# Mutating a nanobody against a Nitrobacter acetyltransferase

The target was an acetyltransferase from an unclassified Nitrobacter.

Target sequence, possibly a single domain: MKRRTGRQRDVAKIPPEHDGCQHNPVTIRQAKDGDLEDIIKLVEDVVAETYGHLFEEIPPVPIDRPWIRCWVAETEGQIVGIGLAIRDWITDMWVRPQFRSIGVGTALLDRLEAQVVKNRYATARLRVVSNNKAAFRFYLRHGWRASTRCPHESWDFEMINMVKDFNMSGSI

Starting nanobody, numbered sequentially along the chain: EVQLVESGGGLVQAGGSLGLSCSASGLTFSSYAMGWYRQAPGKQREFVARIKWNGSTKYADTVKGRFTISRDNAKNTVYLQMNSLKPEDTAVYYCSSSSFPNPSYWGQGTLVTVSS

All structures and outcomes here were computed, and none has been tested experimentally.

## 1. R50K

The first variant replaced R50 in the nanobody's CDR2 with lysine. The starting design had no reliable docking position, so the arginine had no assignable partners. Predicted binding was essentially unchanged. Exchanging one positive side chain for another left the pose unresolved, and the starting design remained the incumbent.

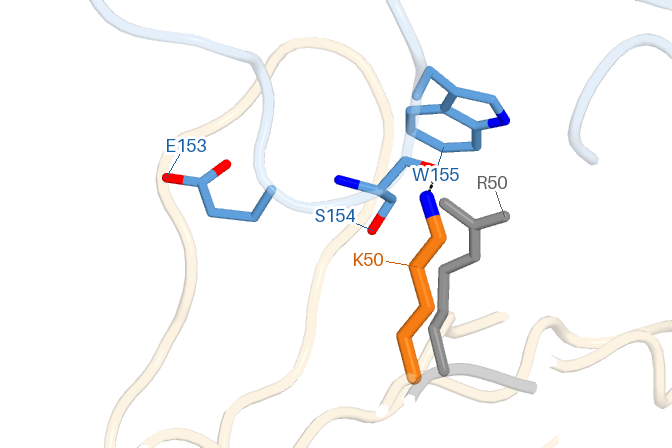
R50K near target E153, S154 and W155, with the old side chain gray, the new one orange and target residues blue. Each close-up shows one of several predicted models, with close polar atoms joined by dashes; the description keeps to bonds found in a majority of the models.

## 2. Y32W

Y32W enlarged an aromatic residue in CDR1, again with no known contacts. This variant was neither a better nor a poorer predicted binder. The larger ring did not settle the nanobody onto the target, and tyrosine was kept.

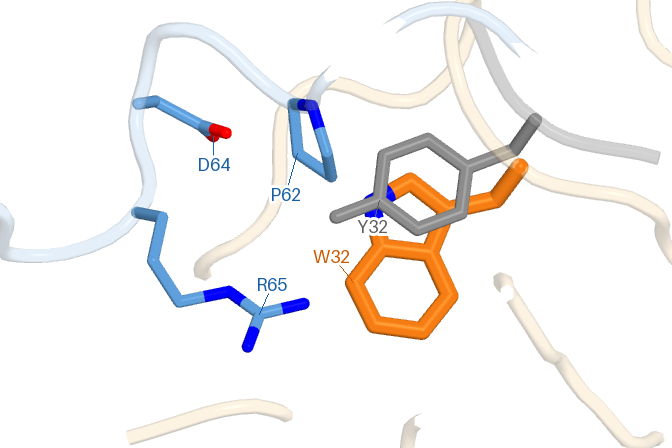
Y32W with target P62, D64 and R65.

## 3. N102G

N102G removed a side chain from CDR3 of the still unplaced nanobody. The mutation was predicted to stabilize the complex greatly and became part of the incumbent. A credible pose now emerged, although G102 itself only grazed target R65. Glycine probably helped indirectly, by removing bulk or permitting a backbone turn that let its neighbors seat themselves.

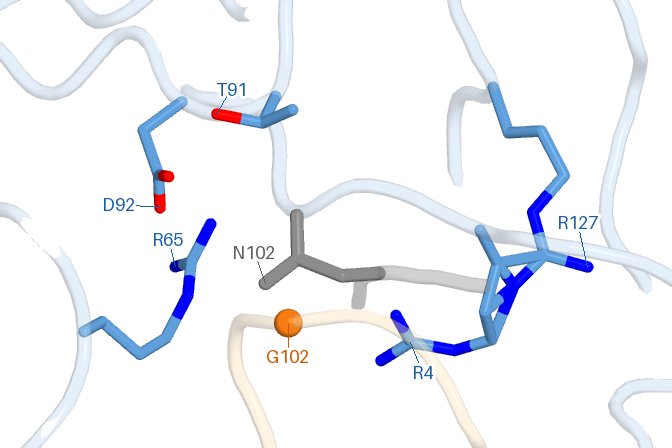
N102G with target R65, T91, D92 and R127.

## 4. W53R

W53R put arginine in place of a CDR2 tryptophan that lay against target E57, I58, P59, P60 and W155. Predicted binding diminished sharply, and the incumbent stood. The variant could no longer be placed reliably. Although arginine might have paired with target E57, a flexible, charged chain was probably a poor substitute for a flat ring against the two prolines.

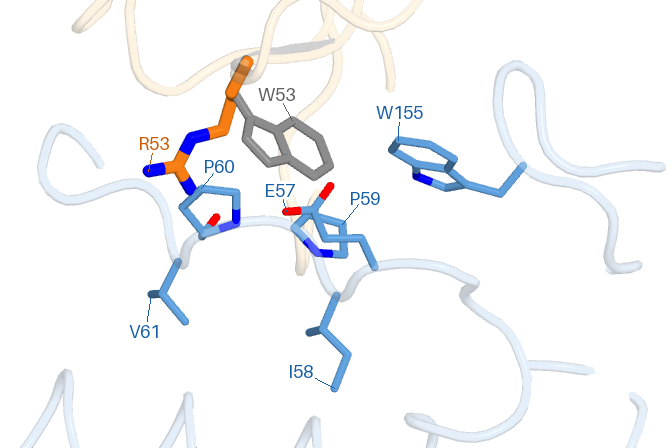
W53R overlaid on the earlier design's pose, with target E57, P59, P60 and W155.

## 5. N54D/P103F

In CDR2, N54 had hydrogen-bonded to target E57, while P103 in CDR3 had only brushed target R65. Together, N54D/P103F made a poorer predicted binder and were dropped. F103 packed against target W89 and T91, and the backbones of nanobody P101 and G102 gained hydrogen bonds to target R65 and R127, respectively. D54, however, brought a negative charge close to target E57. Repulsion plausibly outweighed the gains, though losing the proline could also have hurt.

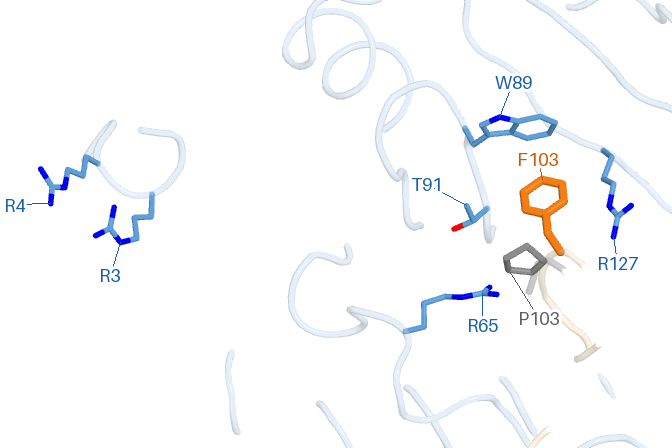
P103F with target R65, W89, T91 and R127.

## 6. G102S

G102S added a small polar side chain where glycine had scarcely reached target R65. It was predicted to destabilize the complex, so glycine stayed. Serine hydrogen-bonded to target R65 and, through its backbone, to R127. Meanwhile nanobody Y32 lost its packing on target D64, and nanobody P101 came off target V43. The new bonds apparently came at the expense of a better overall fit.

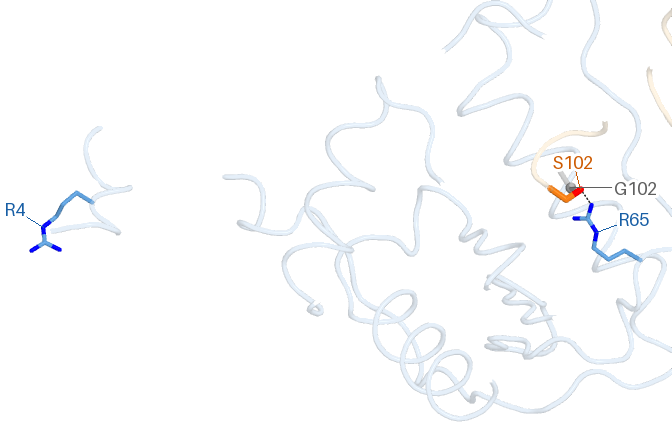
G102S with target R4 and R65.

## 7. W53H

W53H substituted a smaller ring for the tryptophan spanning target E57 through P60 and W155. The result was a better predicted binder and the new incumbent. Histidine packed only on target P59 and P60, and nanobody F100 lost contact with P59. That shrinking footprint does not explain the gain, but the comparison with arginine suggests that a ring on the prolines mattered more than side-chain size.

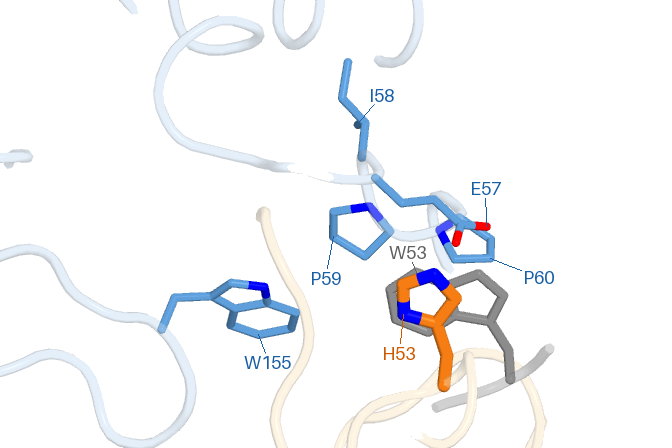
W53H with target E57, P59, P60 and W155.

## 8. S104G

S104 in CDR3 both packed against and hydrogen-bonded to target E153. Replacing it with glycine was predicted to diminish binding severely, and the mutation was discarded. No dependable pose remained. The serine hydroxyl probably anchored this end of the loop to the glutamate, and a second glycine so near G102 may also have left CDR3 too floppy.

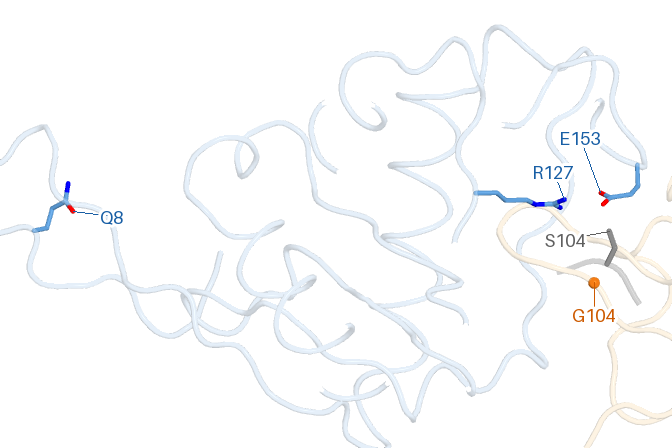
S104G with target Q8, R127 and E153.

## 9. P101S

P101S changed the CDR3 proline that rested on target V43, V47 and W94. The variant was a much poorer predicted binder and was not kept. Serine left that hydrophobic patch and hydrogen-bonded to target R65, D92 and the backbone of T91. Nanobody T28 gained a bond to the backbone of target D64, and nanobody S99 to target R65 and H152. Such bonds must compete with water, and they seemingly could not replace a rigid, nonpolar ring against the valines.

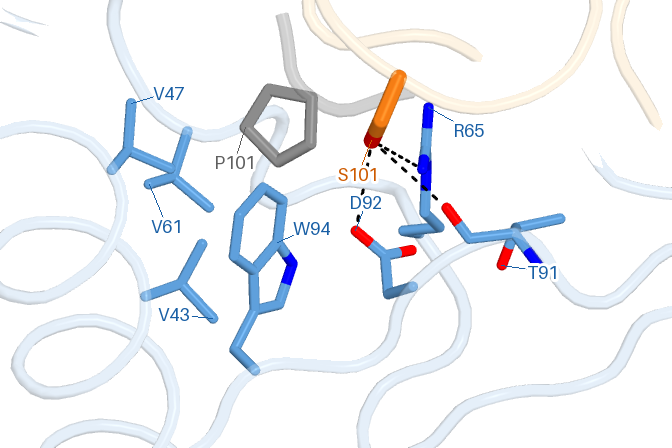
P101S with target V43, V47, R65, D92 and W94.

## 10. K52G/S98F

K52 in CDR2 had packed on target W155, and S98 in CDR3 had hydrogen-bonded to target S154. The pair K52G/S98F was predicted to destabilize the complex strongly, leaving the incumbent in place. The model no longer settled on a pose. Glycine offered nothing to cover the tryptophan, while phenylalanine removed a hydroxyl and may have crowded the target loop. Either could have been responsible.

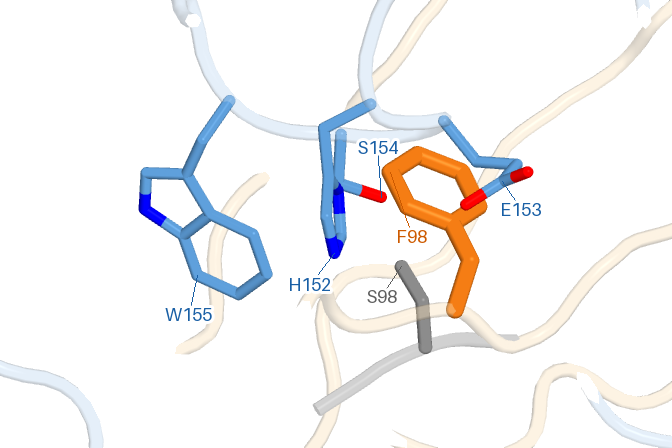
S98F overlaid on the earlier design's pose, with target H152, E153, S154 and W155.

## 11. G102N

G102N restored the original asparagine, now alongside H53, where glycine made only glancing contact with target R9, R65 and R127. Predicted binding fell steeply, and G102 was retained. Asparagine packed on target R65 and T91 and formed hydrogen bonds with both and with R127. Nanobody F100 and P103 gained packing on target W155 and W89, respectively. But nanobody P101 left target V43 and V47, and nanobody N54 stopped packing on target E57. As with serine, a side chain here seemed to draw the neighboring proline out of its hydrophobic seat.

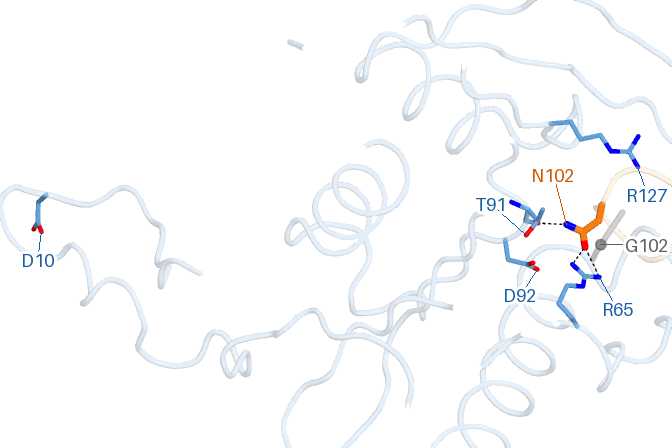
G102N with target R65, T91, D92 and R127.

## 12. K58L/P101G

K58L/P101G altered the CDR2 lysine that formed a salt bridge with target D156, along with the proline on target V43, V47 and W94. This was a far poorer predicted binder, and neither mutation was carried forward. Its placement on the target became uncertain. Given the serine result, losing the proline may have been enough, so the value of the salt bridge could not be judged separately.

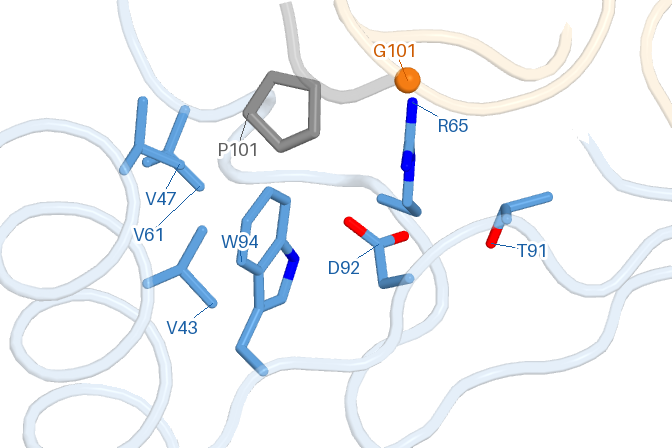
P101G with target V43, V47 and W94.

## 13. S98G/S104N

This variant changed two CDR3 serines: S98, hydrogen-bonded to target S154, and S104, bonded to and packed on target E153. The combination was predicted to diminish binding greatly and was set aside. G98 hardly reached target S154. N104 still packed on target E153 but hydrogen-bonded to S154 instead, and nanobody P101 lost target V47. Disturbing both serines probably shifted the loop, though their individual shares were unclear.

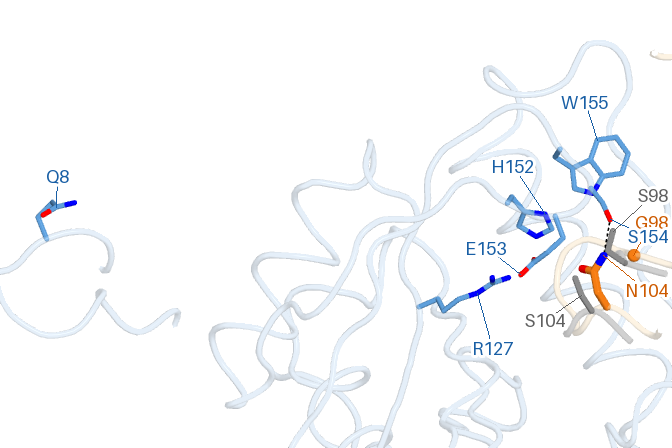
S98G/S104N with target H152, E153, S154 and W155.

## 14. K52L/S56N

Both mutations lay in CDR2, where K52 packed on target W155 and S56 had no persistent partner. K52L/S56N was predicted to boost binding, and the variant became the incumbent. Leucine maintained the contact with target W155, nanobody F100 now packed on that tryptophan too, and N56 lightly touched target E56. A more hydrophobic enclosure for the indole ring is a reasonable explanation, but neither mutation was tested alone.

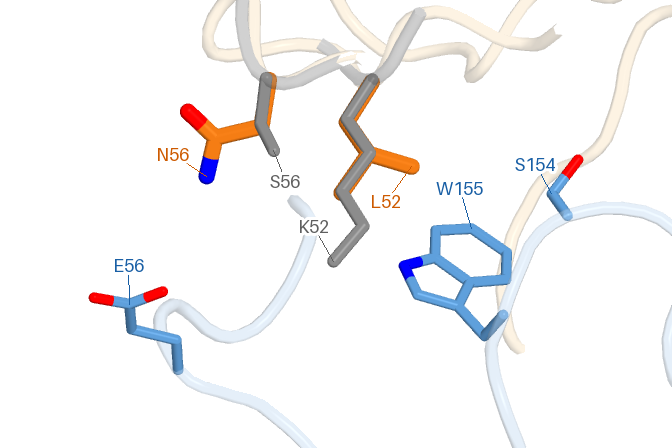
K52L/S56N with target E56, S154 and W155.

## 15. P101E

P101E introduced a charge at the proline contacting target V43, V47 and W94. A large predicted destabilization of the complex followed, so proline stayed. Glutamate still packed on target W94 and made a backbone hydrogen bond to R65, but it lost both valines. Nanobody T28 and S99 found new contacts along target I63 to R65, while nanobody S31, S99 and F100 lost packing on target P60, P62 and W155, respectively. The nonpolar patch probably disfavored a carboxylate, and the interface rearranged.

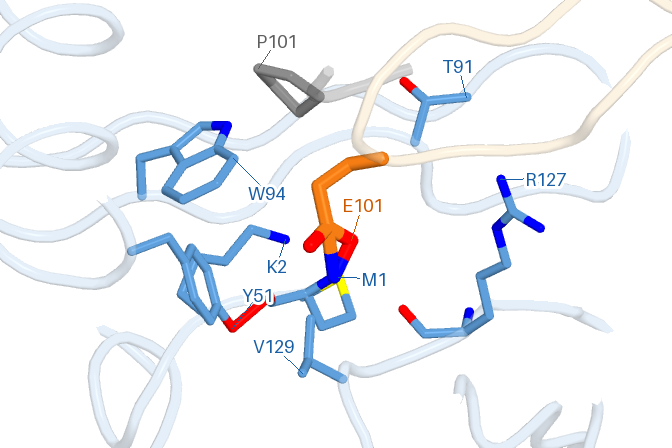
P101E with target Y51, T91, W94, R127 and V129.

## 16. S98D/S99G

S98D/S99G replaced adjacent CDR3 serines, the first hydrogen-bonded to target S154 and the second packed on target P62. The variant proved a far poorer predicted binder and was rejected. D98 hydrogen-bonded to target H152 and W155 but sat close to the like-charged E153, and G99 had little contact with target P62. Nanobody Y37 gained packing on target E153, whereas nanobody S31 lost target P60 and P62, and nanobody A33 lost target W155. Charge repulsion and a looser loop may both have contributed.

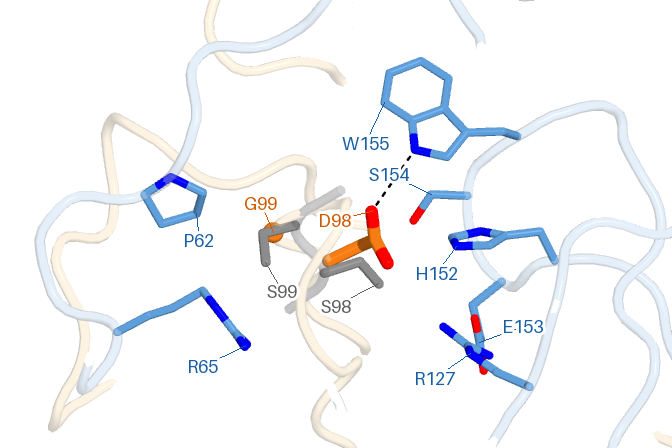
S98D/S99G with target P62, H152, E153, S154 and W155.

## What the predictions favor against this target

The best design carried K52L/W53H/S56N/N102G. It was a far better predicted binder than the starting nanobody, with a confidently modelled interface.

Its sequence: EVQLVESGGGLVQAGGSLGLSCSASGLTFSSYAMGWYRQAPGKQREFVARILHNGNTKYADTVKGRFTISRDNAKNTVYLQMNSLKPEDTAVYYCSSSSFPGPSYWGQGTLVTVSS

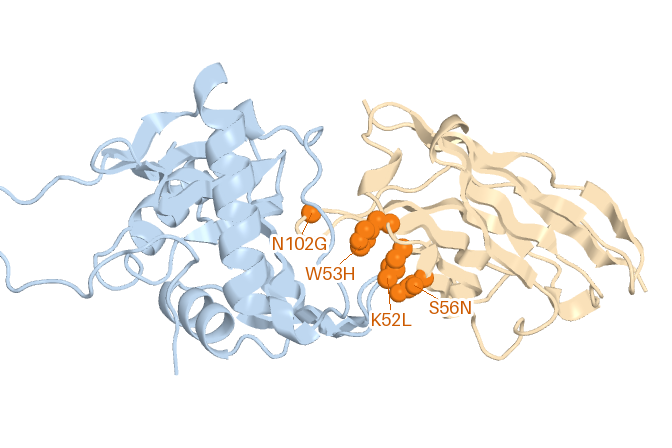
The whole final complex, with the target pale blue, the nanobody pale orange and side chains that differ from the start as orange spheres.

The predictions favored a hydrophobic CDR3 tip. Nanobody F100, never itself mutated, packed among target V47, Y51, F55, V129, W155 and F157, while nanobody P101 covered target V43, V47 and W94. Position 101 was best as proline, and position 102 as glycine.

In CDR2, the preferred combination placed leucine at 52 against target W155 and a compact ring at 53 on target P59 and P60. Nanobody H53 and N54 both hydrogen-bonded to target E57, and nanobody K58 paired with target D156.

Small, neutral hydrogen-bonding groups suited the edge of the site, with nanobody S98 on target S154 and nanobody S104 on target E153. Nanobody Y37, R50 and W106 also gripped those two residues. On the other flank, nanobody T28, S31, Y32 and S99 held target P60, P62 and D64 between them.

The predictions argued against arginine at 53, against stripping the serines from CDR3 and, less directly, against acidic side chains near target E57 or E153. Above all, they disfavored gaining hydrogen bonds around target R65 and R127 at the cost of the proline's hydrophobic packing.